Biochemist: The target is a DUF1844 domain-containing protein from a Myxococcales bacterium, possibly just one domain: MTAPEPSLSDLAEFIAALALAAMGRSPIPGEELPVDRDRAQWLIGLIGKLEASLGPQVDATERQQIVQVLSQLRGLYAKL

The starting nanobody is: QVQLQESGGGVVGPGGSLRLACAFSGRINIAWTIAWFRQTPGEERDFVAAIRLYNGKTSYGDFVEGRFTITRDNAKNTVNLQMNFLKPEDTADYYCAAIPPLALEEEYRYWGQGTQVTVSS

Modelled complex:
């Protein structure tokens, strides 16, 4: 084994990338992405379910990272 | 933590070719985008090319006009920029960046130190 295992916060970050794309956001200057509000809400909801499912054995730092991702996405969605 | 190292810069005549490499180490997420930017002294960085890691989708700045190709080499853990038909106006420092999806501000992106490309007549 030579690479670190993906974390739950890595999973949340990947779902966040999909949600951001559904909100029309891209890290590529000038790229236009179609907005799909229902898809964005759905994907943010998935991160919410992931966060709600975390048990007490989950590292506090990792939990905080997921909470922060969720907070940022909800803030962006509200301005959509 | 992610570290980026550019290589492959140099001096070439007009119409020549160079291949830049961005080697990255540390933990990267397939959700990230790897991009090339360039900068001349006193100017803002210009977007050159990007590749989205999870689906391989590429994008290019308008000035590229089909002359450059960005590719990923998973075996070497690099992202490469093939630059053909180079012009004097391509002279710049070229920077590699790793861009997490929530890096809405430039300060939240990871940058290499740059590699100089000089196209001289």
């Amino acid at each position: 084994m030579t690479a670190p295992e993906p974390s739950l916060s890595d999973l949340a970050e990947f779902i966040a990338a999909l949600a951001l794309a559904a909100m029309g956001r891209s890290p590529i200057p000038g790229e236009e992405l179609p907005v799909d509000r229902d898809r964005a809400q759905w994907l943010i909801g998935l991160i919410g379910k992931l966060e709600a499912s975390l048990g007490p054995q989950v590292d506090a730092t990792e939990r905080q990272q997921i909470v922060q991702v969720l907070s940022q996405l909800r803030g962006l969605y509200a301005k959509l | 933590q992610v570290q980026l190292q550019e290589s492959g810069g140099g001096v070439v005549g007009p119409g020549g070719s160079l291949r830049l490499a961005c080697a990255f180490s540390g933990r990267i997420n397939i959700a990230w985008t790897i991009a090339w930017f360039r900068q001349t002294p006193g100017e803002e960085r210009d977007f050159v090319a990007a590749i989205r890691l999870y689906n391989g989708k590429t994008s290019y700045g308008d000035f590229v006009e089909g002359r450059f190709t960005i590719t990923r080499d998973n075996a070497k853990n690099t992202v490469n920029l093939q630059m053909n038909f180079l012009k004097p106006e391509d002279t710049a420092d070229y920077y590699c960046a790793a861009i997490p999806p929530l890096a809405l501000e430039e300060e939240y992106r990871y940058w290499g130190q740059g590699t100089q490309v000089t196209v001289s007549s």

Where does it sit?

Structural biologist: Against a target helix that runs from acidic D10 and E13 into nonpolar F14, A17, L18, L20 and A21. The following loop presents P27, I28, P29 and acidic E31, with helical V69 and Q72 nearby. Numbering is sequential along each chain, with no antibody scheme. All the structures and binding changes here are computed, not measured.

Biochemist: Take Y54F with I99L. The binder's Y54, in CDR2, rests on target F14 and L18, and I99, in CDR3, on target P27.

Structural biologist: Predicted binding is weaker, so the start remains the incumbent. F54 keeps F14 but loses L18, while L99 still meets P27. Reduced cover of the nonpolar helix face may contribute.

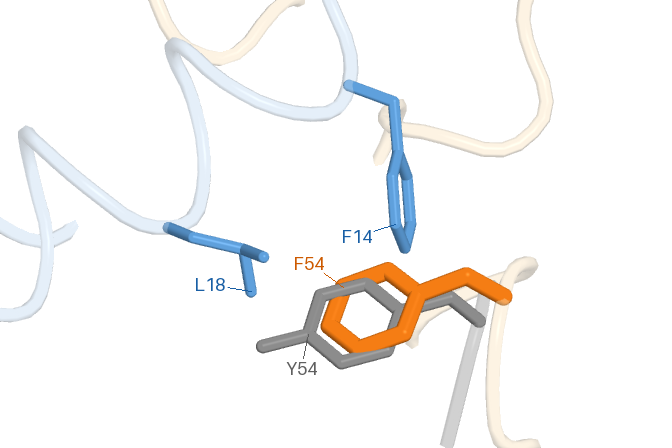
Y54F beside target F14 and L18, with the old side chain gray, the new one orange and target residues blue. Here and below, any dashes link polar atoms that lie close in one sampled model; the text counts only contacts that most of the models share.

Biochemist: What about A31Q with A50F? A31 in CDR1 lies against target F14, and A50 in CDR2 against target I28.

Structural biologist: A large predicted loss, with no reliable placement of the binder. Both alanines may occupy spaces too tight for bigger side chains.

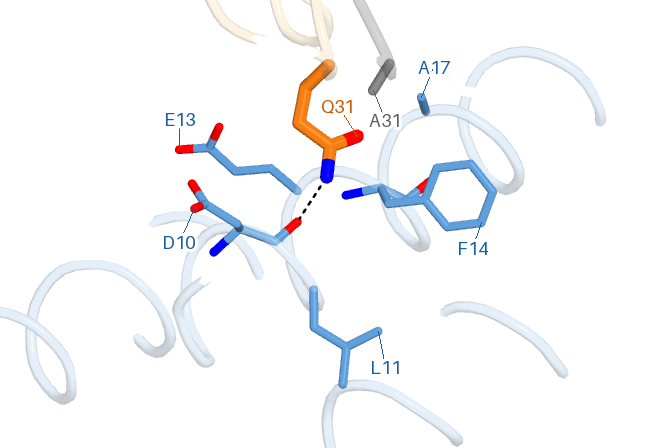
A31Q with target D10, E13, F14 and A17.

Biochemist: And A31R with P101S? A31 touches the target's F14, and P101 in CDR3 its E13 and A17.

Structural biologist: Predicted binding is much weaker, and the pose is uncertain. Arginine could crowd F14, while serine gives up proline's rigidity and nonpolar surface.

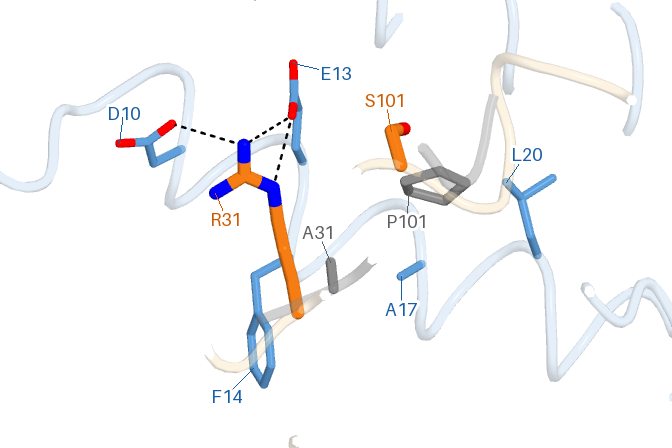
A31R and P101S near target E13, F14 and A17.

Biochemist: In CDR1, R27H and T33S? R27 forms a salt bridge with target D10 and hydrogen bonds to S7 and the E5 backbone. T33 leans on target P27.

Structural biologist: A predicted gain, and this becomes the incumbent. H27 hydrogen-bonds to D10, and S33 grazes I28. Binder L104 and R109 now reach target P27, R109 through a backbone hydrogen bond, though binder S59 loses its packing on I28. The smaller serine may let the target loop settle differently, but neither edit is isolated.

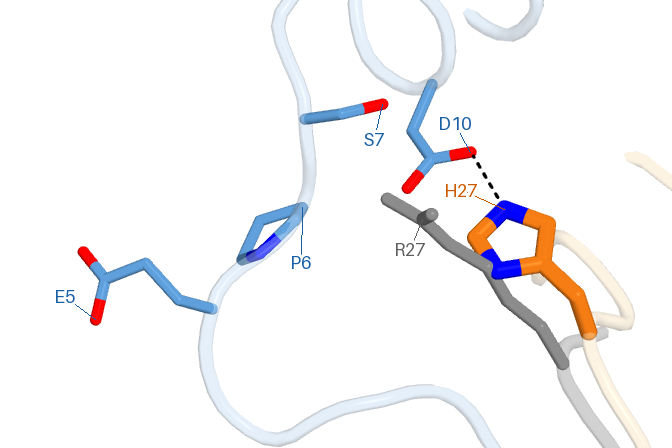
R27H with target E5, P6, S7 and D10.

Biochemist: How do A50V and P100W fare? A50 meets the target's I28, and P100 in CDR3 only brushes its E13 and P27.

Structural biologist: They bring a large predicted loss and no dependable pose. Even valine may overfill position 50, although tryptophan could equally disrupt CDR3.

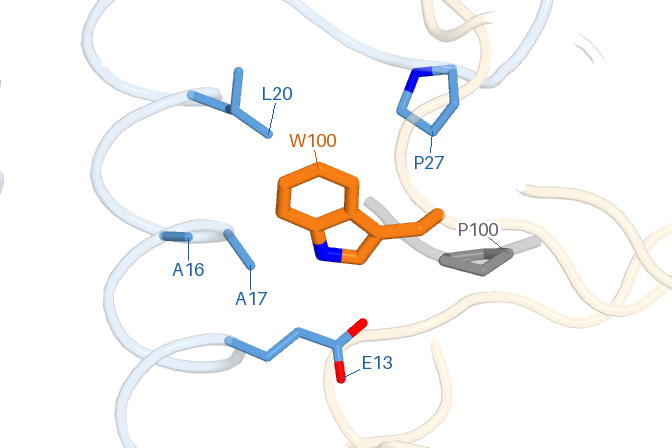
P100W, laid onto the incumbent's pose, near target E13, A17, L20 and P27.

Biochemist: Consider L53Q with P101D. L53 in CDR2 skims target M1, while P101 sits on target E13 and A17.

Structural biologist: Predicted binding is far weaker, and the complex cannot be placed with confidence. I suspect the aspartate, which would bring negative charge beside E13 and a nonpolar patch.

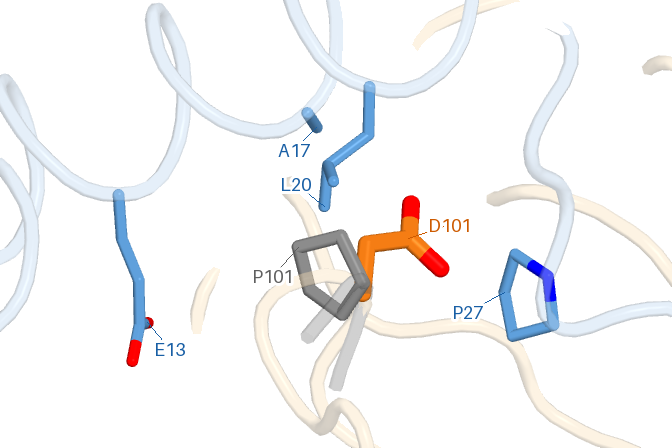
P101D with target E13, A17, L20 and P27.

Biochemist: What of G26D and K57R? G26 in CDR1 hardly touches target M1, and K57 in CDR2 forms a salt bridge with target E31.

Structural biologist: That is a predicted loss. R57 keeps the bridge, and D26 finds no stable partner. Binder L104 picks up target L76, but H27 loses its bond to target D10 and N29 its packing on target E13. Replacing a flexible glycine may disturb CDR1.

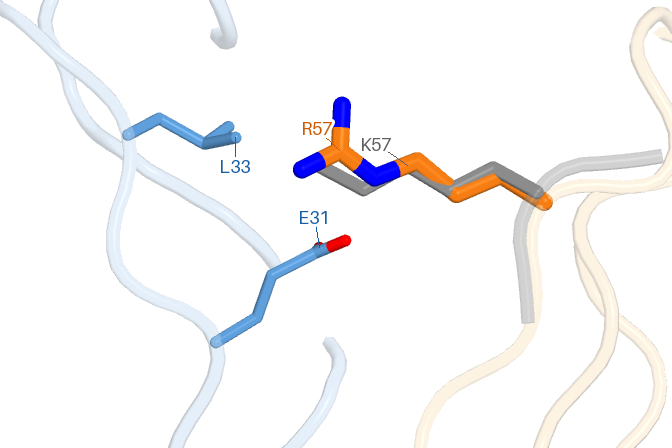
K57R beside target E31 and L33.

Biochemist: And G26R with N29D? G26 is marginal, whereas N29 in CDR1 lies against target E13 and hydrogen-bonds to it and the D10 backbone.

Structural biologist: The predicted loss is large. R26 holds nothing steadily, and D29 puts negative charge close to D10 and E13. Binder H27 and W32 lose their bonds to those acids, though R52 gains one to target S26. Charge repulsion is a likely cause.

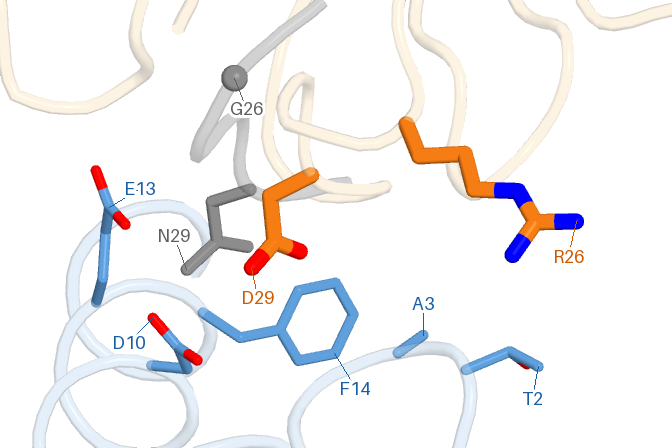
N29D and G26R near target D10, E13 and F14.

Biochemist: Suppose A31Q comes with L104I. A31 contacts target F14, and L104 in CDR3 target P27.

Structural biologist: Predicted binding is much weaker, with no trustworthy pose. Each design enlarging A31 has fared this way, which suggests crowding, though each carries another edit.

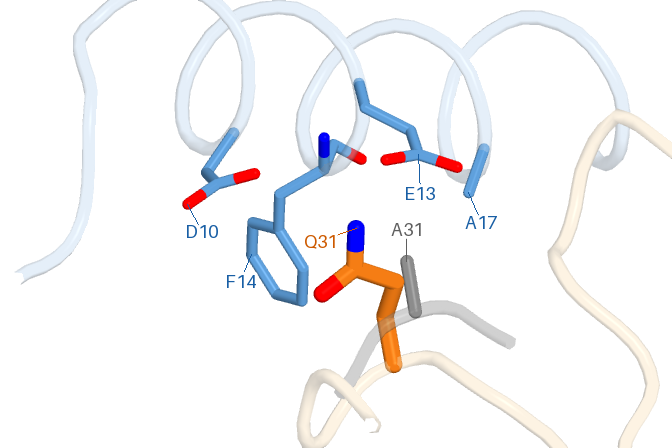
A31Q with target D10, E13, F14 and A17.

Biochemist: How about W32F with P101G? W32 in CDR1 both packs against and hydrogen-bonds to target E13. P101 touches target E13 and A17.

Structural biologist: Weaker predicted binding. Both new residues make only glancing contact, and neighbouring contacts reshuffle, with binder Y54 gaining target L18 and L104 losing target P27. Phenylalanine lacks tryptophan's hydrogen-bonding NH, and glycine has no side chain to pack, so both could contribute.

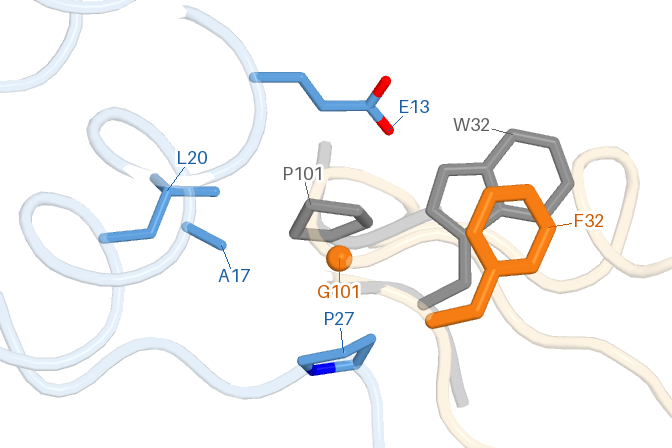
P101G and W32F near target E13, A17, L20 and P27.

Biochemist: Then I30P with P101M? In the incumbent, I30 of CDR1 rests on target M1, and P101 on target E13 and A17.

Structural biologist: Predicted binding is stronger, and both edits carry forward. P30 lies on F14, while M101 stretches across A17, L20, A21, S26 and P27. Binder H27 adds packing on target D10, and L104 leaves target P27. Flexible, nonpolar methionine plausibly fills the space between helix and loop, and proline may steady CDR1.

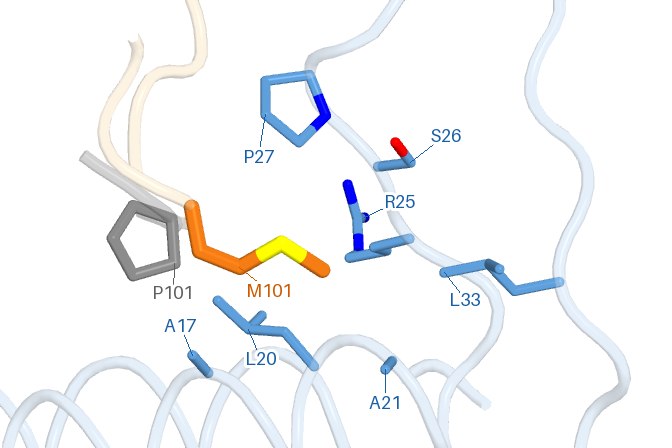
P101M among target A17, L20, A21, S26 and P27.

Biochemist: What happens with P30L and R52W? P30 sits on target F14, and R52 in CDR2 forms a salt bridge with target E31.

Structural biologist: A large predicted loss. L30 scarcely reaches F14, and W52 trades the bridge for packing on P27, I28 and L33. Binder S33, F47 and I99 all lose target I28, although S33 and K57 find new loop contacts. The bulky ring seems to upset how the loop fits.

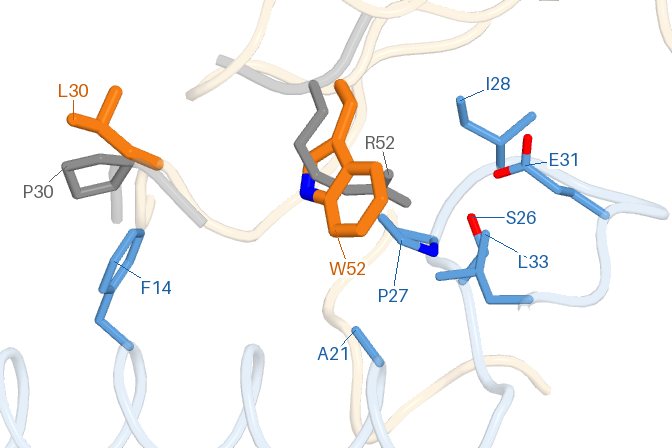
R52W and P30L with target F14, P27, I28, E31 and L33.

Biochemist: And P30S with R109Y? P30 has that contact with target F14, and R109 in CDR3 hydrogen-bonds to the target's P27 backbone.

Structural biologist: Predicted binding is far weaker. Y109 keeps the bond, but S30 only brushes F14. Binder I99 loses target I28, and M101 loses target A21. Proline's shape may matter at 30, as may arginine's charge against an acidic target.

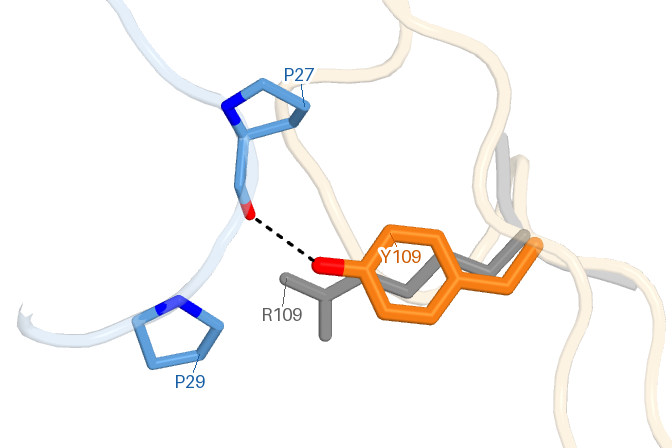
R109Y beside target P27 and P29.

Biochemist: Take S33N with M101R. S33 now packs against target I28, and M101 spans target A17, L20, A21, S26 and P27.

Structural biologist: The predicted loss is large, and no convincing pose emerges. Arginine has the reach but would probably bury a charge among nonpolar residues. Asparagine may also crowd I28.

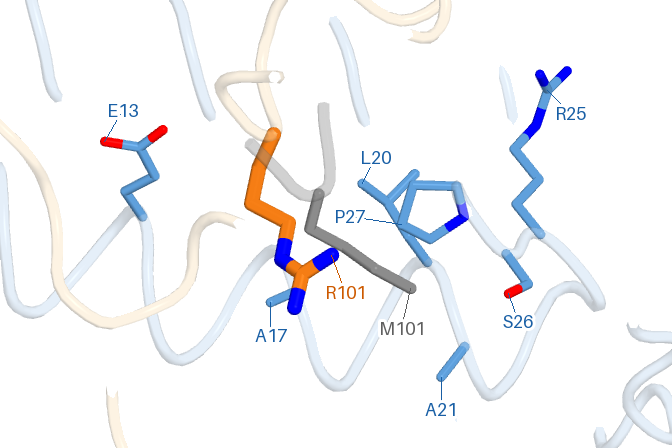
M101R among target E13, A17, L20, A21 and P27.

Biochemist: What about N29S with I99L? N29 bonds to the target's E13 and D10 backbone, and I99 contacts its P27 and I28.

Structural biologist: Much weaker predicted binding. S29 has no lasting contact, L99 keeps only P27, and binder H27 stops packing on target D10. New contacts from binder F37 and L104 to the target loop do not compensate. Serine is probably too short to replace asparagine's bonds.

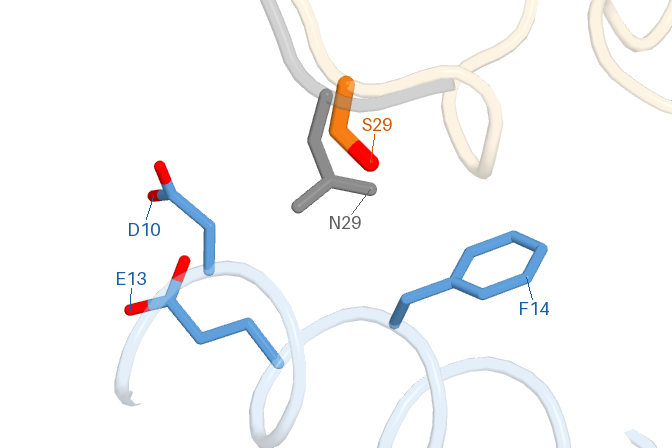
N29S with target D10, E13 and F14.

Biochemist: And A31G with S59K? A31 lies against target F14, while S59 in CDR2 just grazes target I28 and E31.

Structural biologist: A predicted gain, making this the incumbent. K59 runs along the target's I28, G30 and E31 and hydrogen-bonds to the G30 backbone. Binder G31 touches target F14 and A17 only lightly, N29 gains F14, and M101 loses target P27. Lysine's length and charge probably suit the acidic loop, while glycine may ease CDR1 closer.

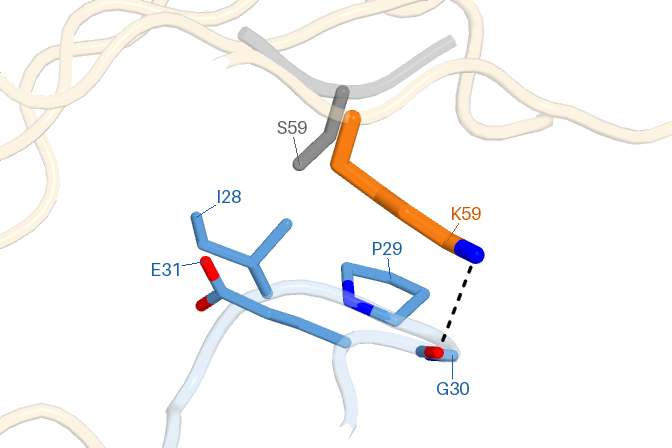
S59K with target I28, P29, G30 and E31.

Biochemist: Which design is best overall?

Structural biologist: That one, carrying R27H, I30P, A31G, T33S, S59K and P101M. Its predicted binding is far stronger than the start's, with a confidently modelled interface.

Its sequence is: QVQLQESGGGVVGPGGSLRLACAFSGHINPGWSIAWFRQTPGEERDFVAAIRLYNGKTKYGDFVEGRFTITRDNAKNTVNLQMNFLKPEDTADYYCAAIPMLALEEEYRYWGQGTQVTVSS

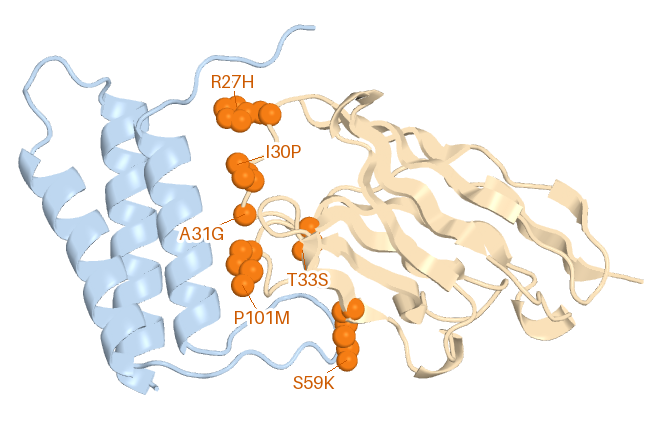
The final complex, with the target pale blue, the binder pale orange and side chains that differ from the start as orange spheres.

Biochemist: So what does this target want from a binder?

Structural biologist: The edits come in pairs, so individual preferences are inferences. Against the target's acidic D10 and E13, the predictions favor hydrogen-bond donors: binder H27, N29 and W32. Over the nonpolar helix face, they favor binder P30 and Y54 on F14, a tiny residue at 31, and a long, uncharged, nonpolar side chain at 101, with L102 covering target L20 and V69.

Around the target loop, they favor small binder residues at 33 and 50, with F47 and I99 packing against target I28. Basic side chains complete that grip: R52 pairs with target E31, while K59 and R109 bond to the loop's backbone.

They disfavor negative charge near target D10 and E13, extra bulk at binder positions 31 and 50, a charged or very small residue at 101, and exchanging the salt bridge at 52 for a large aromatic ring.